# Side-chain replacements in a nanobody against RsmD

The target is ribosomal RNA small subunit methyltransferase D (RsmD) from Alteromonadales. Its binding site consists mostly of loops, bordered by helix and strand residues.

Target sequence: MARLSSRKHSNQSNKSNNGSGQVRIIAGQWRGRKLKVLNSQGLRPTTDRVKETVFNWLSPYLHNSHCLDLFAGSGSLGFEALSRFASFTTFVEKDAQAAKQLKANLQVLELSSEQAKLINQDALQWLKQTPSEAYDIVFIDPPFRCELLAPSCAMLNDNGWLKPDALVYLEFENEANEPQLPANWHCIKEKQAGQVSYRLYQLT

Starting nanobody: QVQLQESGGGLVQAGGSLRLSCAASGSVTSKSVMGWYRQAPGKQREFVAISSLDRTNYAGSVKGRFTISRDNAKNTVYLQMNSLEPEDTAVYYCNVFIGRAAYWGQGTQVTVSA

Folding the sequences together gives this model.
Amino acid sequence: MARLSSRKHSNQSNKSNNGSGQVRIIAGQWRGRKLKVLNSQGLRPTTDRVKETVFNWLSPYLHNSHCLDLFAGSGSLGFEALSRFASFTTFVEKDAQAAKQLKANLQVLELSSEQAKLINQDALQWLKQTPSEAYDIVFIDPPFRCELLAPSCAMLNDNGWLKPDALVYLEFENEANEPQLPANWHCIKEKQAGQVSYRLYQLT
Amino acid sequence: QVQLQESGGGLVQAGGSLRLSCAASGSVTSKSVMGWYRQAPGKQREFVAISSLDRTNYAGSVKGRFTISRDNAKNTVYLQMNSLEPEDTAVYYCNVFIGRAAYWGQGTQVTVSA
């Protein structure tokens, strides 16, 4: 009796990323960890390939950084940043049900108030406040067709939320008009995947 | 303990200039992120300028007129304000961001008369 006893484990782990109820942490201290998300959030989850690309761009900057996940949703980007040793992430999420799930995931990862903060508010309203901190890295992935991208970028820049050397990650639809951004923001990385553009900007 | 002390405010006519200073002590270092904010009567405190190492950023309403600078040997941040307008009238606050907190000075009054 001669059978191959080895198992094909890697192929099956990739299939879990297509589930509408989960997001996967790709690298860092929680590599391979899966977090529960709401179905409305997870209808189009960010793929592992997209997260790998974005976090390869960010890798020189992440250690000990202060991050902002401005339209957190599932928190996929903010949690990945913490897994890769960002020192702190603020998650902003308007939807109360999504915020409740984010809070549950903070507890699952045993994140303290020294490592993460959850803000259940509209992002533009929150950005009107006087900042209690300035950020190194900001993720801006707003819901489509809500015209939130340009106002968010302007308020981040003009209201003092960004360190002068900050990096800003943007996601937007290819069909949309080119976003109007602050003049001191310079695109340093760009890629398209399907109908979405992914850009990394640096302030000068 | 962080302490910040602003100075250099005063009364000036429109078109004039002032230079604000903010002396920092305690745990503030040359790597600390420091800035200037202002608050006009009846308004929220608003951003003016921020400095980290050799990089700076400005609110759009002051860009080209105001310059933030820093003397690390004296642990002091400055705001040179040129071409002042009555709309620049406010209490000006120095701040520093350390970790997840902002620390503020007591403020210095700037009044720009027409």

Numbering is sequential along each chain, without an antibody scheme. Every structure and binding outcome here is computed, with nothing measured. Each mutant is built from and compared with the working design, the best so far.

## I to Q at position 50, R to L at position 100

The binder's I50, in CDR2, packs against target P164. In CDR3, R100 touches target F88, hydrogen-bonds to the S113 backbone and forms a salt bridge with E114.

This mutant is a far poorer predicted binder, with no reliable pose. Glutamine makes a nonpolar contact polar and leucine cannot hydrogen-bond through its side chain, so either could be responsible.

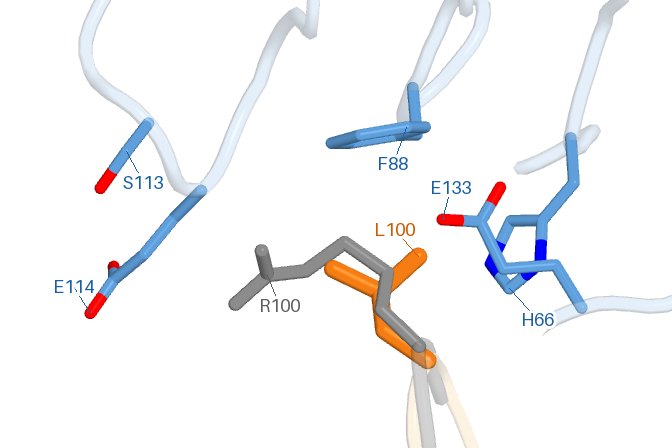
R to L at position 100 near target F88, S113 and E114, with the old side chain gray, the new orange and the target blue. Here and below, any dashes link polar atoms that lie close in one sampled model; the text follows the consensus of the predictions, so the two can differ.

## L to I at position 53, F to R at position 97

L53 in CDR2 makes no lasting contact, while F97 in CDR3 lies against target S132, E133 and A134.

Predicted affinity falls sharply, and the binder's placement becomes uncertain. Losing the phenyl ring is the likelier cause, although the replacements are not separated.

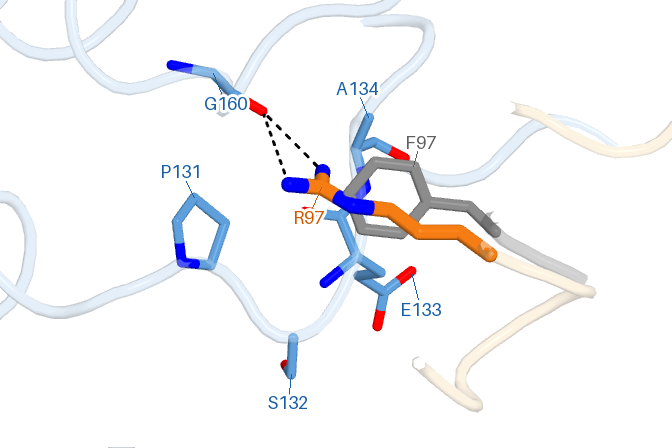
F to R at position 97, with target S132, E133 and A134.

## R to Y at position 55, N to H at position 57

In CDR2, R55 rests on target P164 and D165, and N57 hydrogen-bonds to target N157 and N184.

The modelled interface deteriorates badly, leaving no trustworthy pose. Rigid rings may fit poorly where these polar side chains sit.

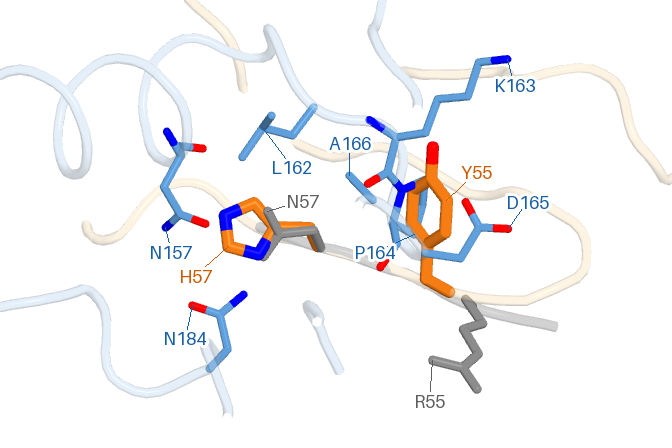
R to Y at position 55 and N to H at position 57, overlaid on the earlier pose near target N157, P164, D165 and N184.

## V to H at position 33, F to R at position 97

V33 in CDR1 packs against target K163, and F97 covers target S132 to A134.

The pair scores far below the working design and cannot be placed confidently. Arginine at 97 again accompanies a loss, so the histidine's own effect is unknown.

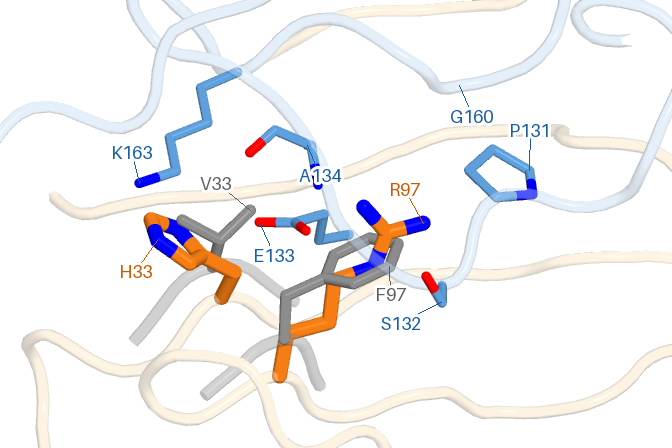
V to H at position 33 and F to R at position 97, with target S132 to A134 and K163.

## F to W at position 97

Here only F97, on the target's S132 to A134 stretch, changes.

The mutant is a poorer predicted binder, without a dependable pose. Aromatic character alone seems insufficient, perhaps because the indole is too large.

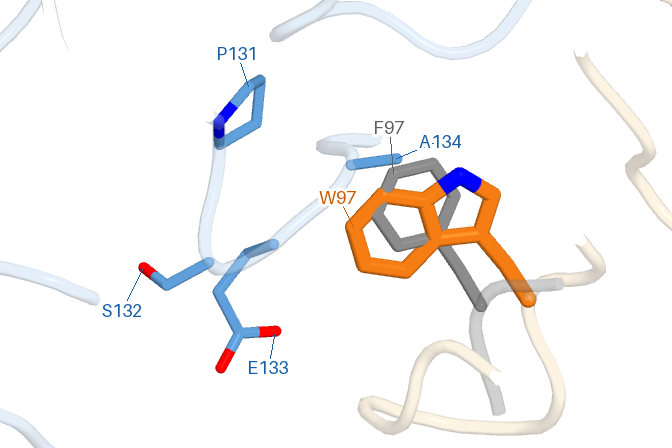
F to W at position 97 beside target P131 to A134.

## R to N at position 55, R to H at position 100

R55 contacts target P164 and D165, while R100 reaches target F88, S113 and E114.

The modelled interface improves greatly, and this mutant becomes the working design. N55 touches only P164. H100 packs against F88, E114 and E133, hydrogen-bonding to E133 and the E114 backbone. Binder N57 trades its bond to N157 for contact with P164, and framework Y37 and R45 let go of target T130.

A compact ring that both packs and hydrogen-bonds plausibly suits this mixed aromatic and acidic patch, but neither replacement can take the credit alone.

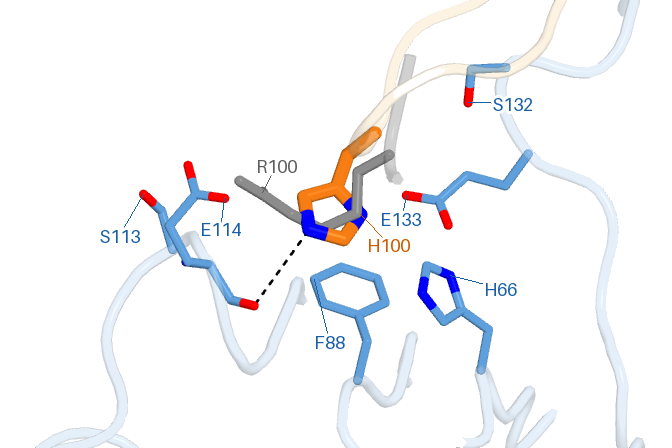
R to H at position 100, with target F88, E114 and E133.

## V to E at position 33, N to W at position 55

V33 sits against target K163, and N55 against P164.

Together these replacements are predicted to be highly damaging, and no convincing pose emerges. Glutamate might pair with lysine, but it could also spoil packing against that residue's hydrocarbon stem, and tryptophan may crowd the loop.

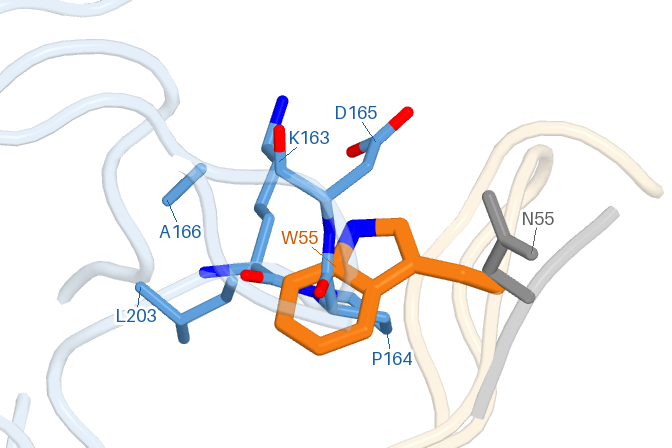
N to W at position 55, overlaid on the earlier pose near target K163, P164 and D165.

## T to V at position 56, F to Q at position 97

T56 in CDR2 only grazes target P164. F97 now spans target P131 to A134.

Predicted affinity falls steeply, with the pose unresolved. Glutamine lacks a broad nonpolar face, which probably matters more than the change at peripheral position 56.

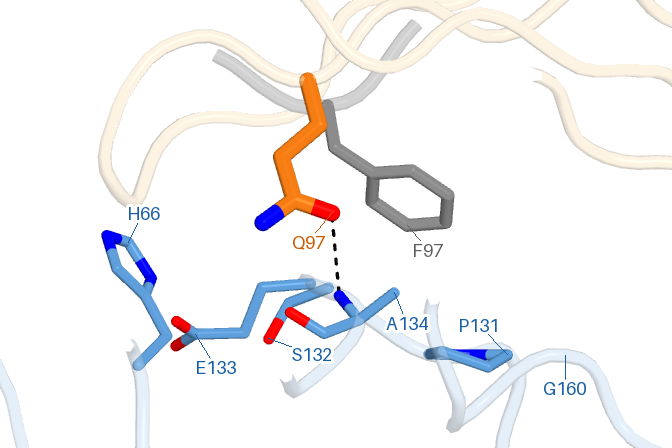
F to Q at position 97 beside target P131 to A134.

## H to K at position 100

H100 packs against target F88 and hydrogen-bonds to E133 and the E114 backbone.

Lysine scores far below histidine and gives no reliable placement. Despite the nearby glutamates, positive charge is apparently not enough; the shape and hydrogen-bond geometry of the side chain may count for more.

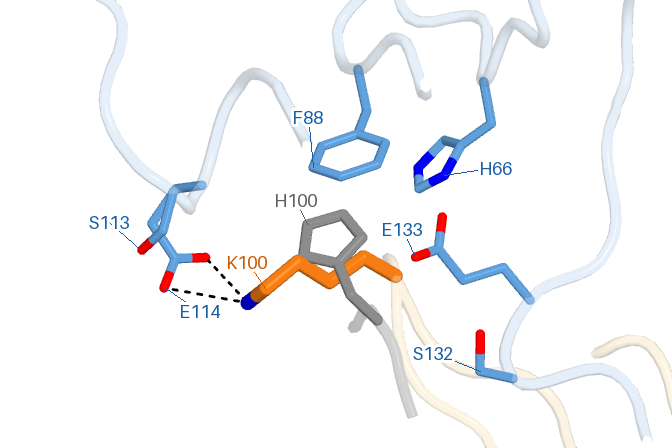
H to K at position 100, with target F88, E114 and E133.

## S to V at position 51, S to Q at position 52

Both serines are in CDR2, where S51 brushes target P164 and S52 packs against it.

The mutant is a better predicted binder, and both replacements are carried forward. V51 and Q52 meet P164 much as the serines do, while N57 loses its contact with it. These contacts do not explain the gain.

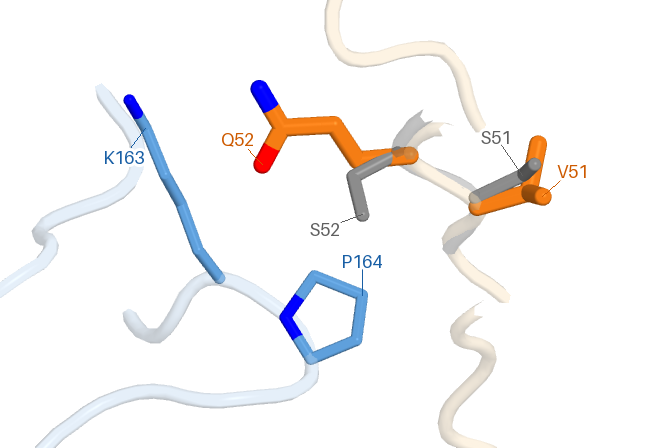
S to V at position 51 and S to Q at position 52, with target K163 and P164.

## Q to K at position 52

Q52 lies against target P164.

The modelled interface deteriorates markedly. K52 keeps that contact and forms salt bridges with target D136 and D165, while binder N57 regains P164 and binder A101 makes a backbone hydrogen bond with S132. However, K52 also approaches target K163. Repulsion, with the cost of stripping water from a charge, may outweigh the new interactions.

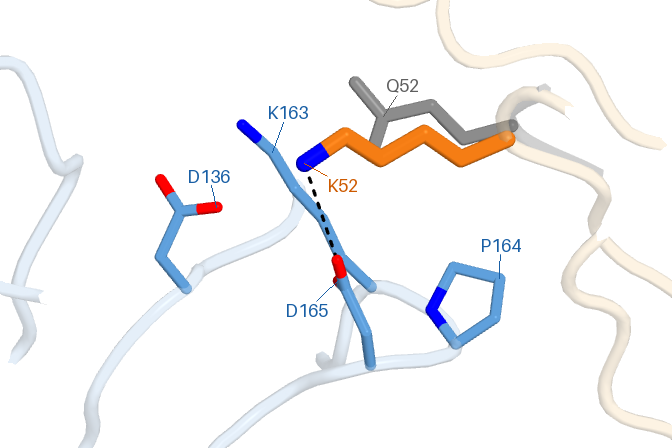
Q to K at position 52 among target D136, K163, P164 and D165.

## F to W at position 97, revisited

In the current working design, F97 still covers target P131 to A134.

Predicted affinity falls a long way. W97 touches only E133 and A134, and binder A102 loses its packing and backbone hydrogen bond with target S132. The larger ring seems to push CDR3 away from this loop.

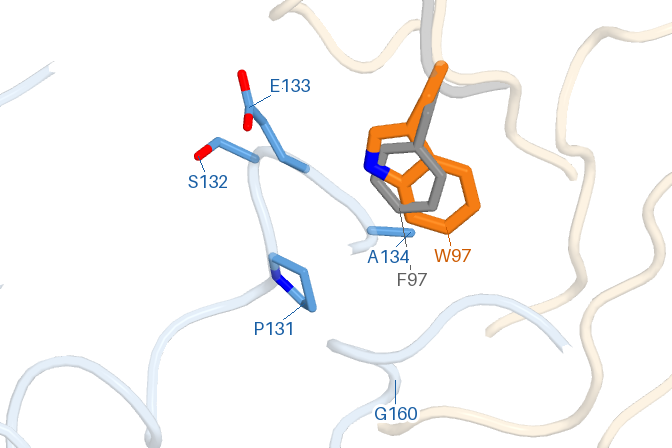
F to W at position 97, with target P131 to A134.

## H to F at position 100

H100 combines packing on target F88 with hydrogen bonds to E133 and the E114 backbone.

Phenylalanine is predicted to be strongly damaging. It packs against target H66, F88 and E114 but loses the hydrogen bonds, suggesting that a ring here also needs polar atoms.

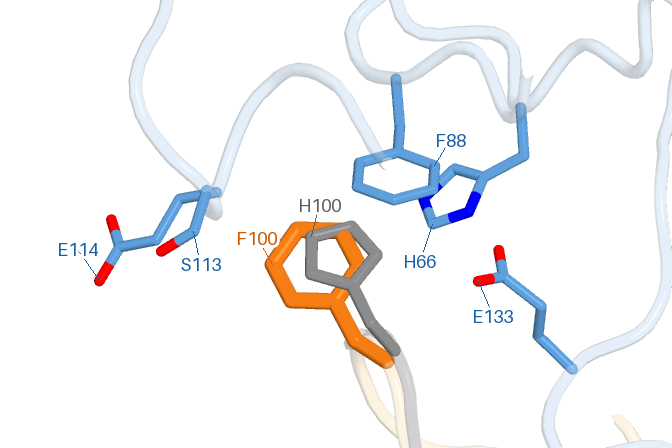
H to F at position 100 near target H66, F88, E114 and E133.

## Q to L at position 52, F to R at position 97

Q52 contacts target P164, and F97 the P131 to A134 stretch.

This mutant scores far below the working design and has no settled pose. Every mutant with arginine at 97 shares that result, so leucine cannot be judged separately.

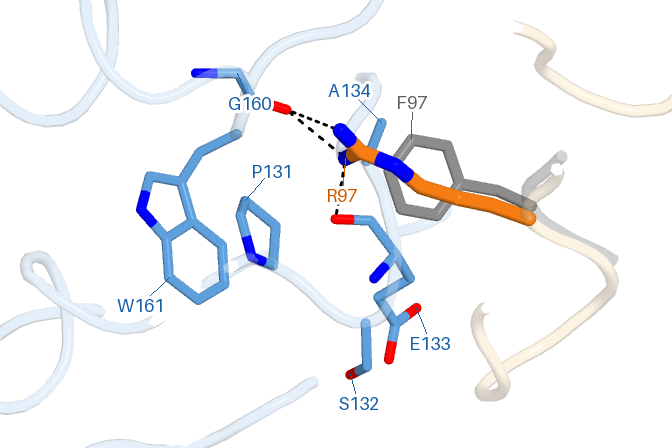
F to R at position 97 alongside target P131 to A134.

## V to Y at position 33, F to S at position 97

V33 packs on target K163, and F97 on P131 to A134.

The result is a much poorer predicted binder, of uncertain orientation. Serine probably leaves the loop uncovered, and tyrosine may be too bulky beside K163.

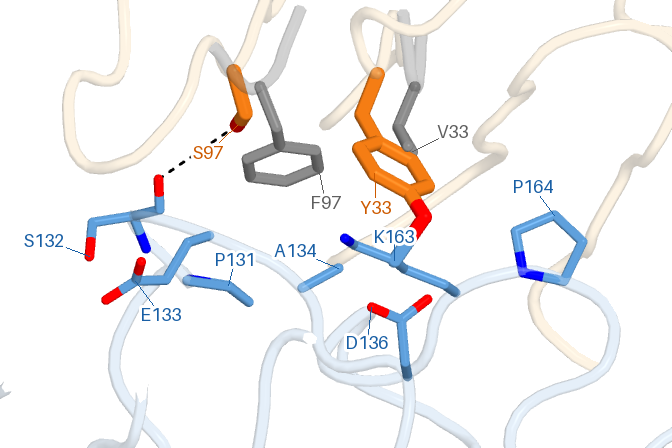
V to Y at position 33 and F to S at position 97, with target P131 to A134 and K163.

## N to R at position 55

N55 touches target P164, and arginine is the starting residue here.

Predicted affinity rises, and the replacement is kept. R55 packs against P164 and D165 and forms a salt bridge with D165, although H100 loses its packing on E114. The charge pair probably explains the gain, and the reversal hints that histidine drove the earlier joint improvement.

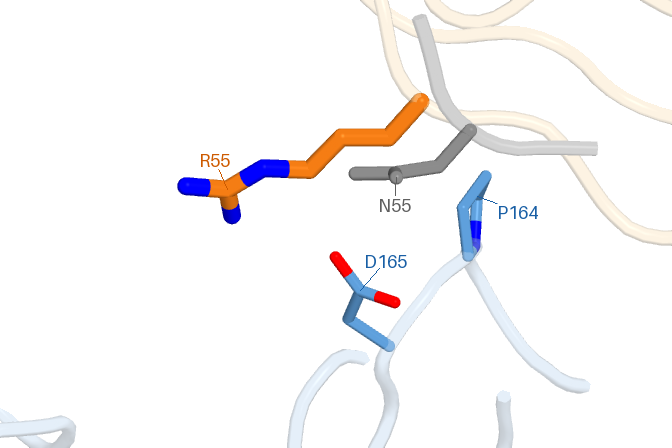
N to R at position 55, with target P164 and D165.

## What the target asks of a binder

The best design carries V51, Q52 and H100, with R55 restored. It is a far better predicted binder than the start, with a confidently modelled interface.

Final nanobody: QVQLQESGGGLVQAGGSLRLSCAASGSVTSKSVMGWYRQAPGKQREFVAIVQLDRTNYAGSVKGRFTISRDNAKNTVYLQMNSLEPEDTAVYYCNVFIGHAAYWGQGTQVTVSA

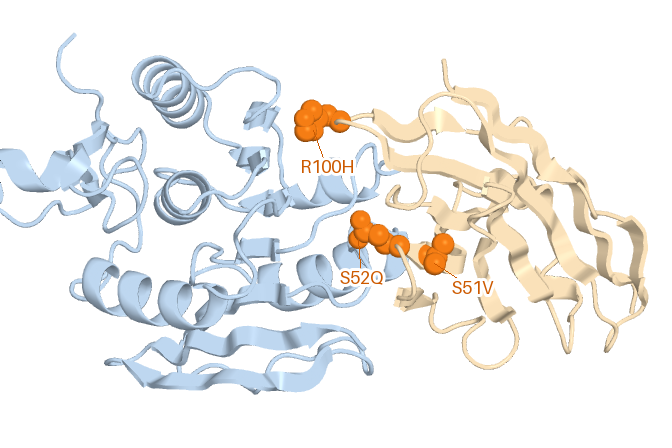
The final complex, with the target pale blue, the binder pale orange and side chains differing from the start as orange spheres.

In CDR3, the predictions favor phenylalanine at 97, lying across target P131 to A134, and histidine at 100, packing on F88 while bonding to E133 and the E114 backbone. In CDR2, they favor arginine at 55 to pair with D165, and V51 together with neutral Q52 beside P164.

Nonpolar V33 and I50 rest on target K163 and P164, though neither is tested alone. The framework also contributes, with Y37 on target P131 and the G160 backbone, F47 on N159 and G160, and W104 on T130.

The predictions argue against tryptophan at 97, lysine at 52, and lysine or phenylalanine at 100. Paired replacements also cast doubt on polar residues at 97 and large rings at 55. A nearby acidic residue is not, by itself, a reason to add positive charge.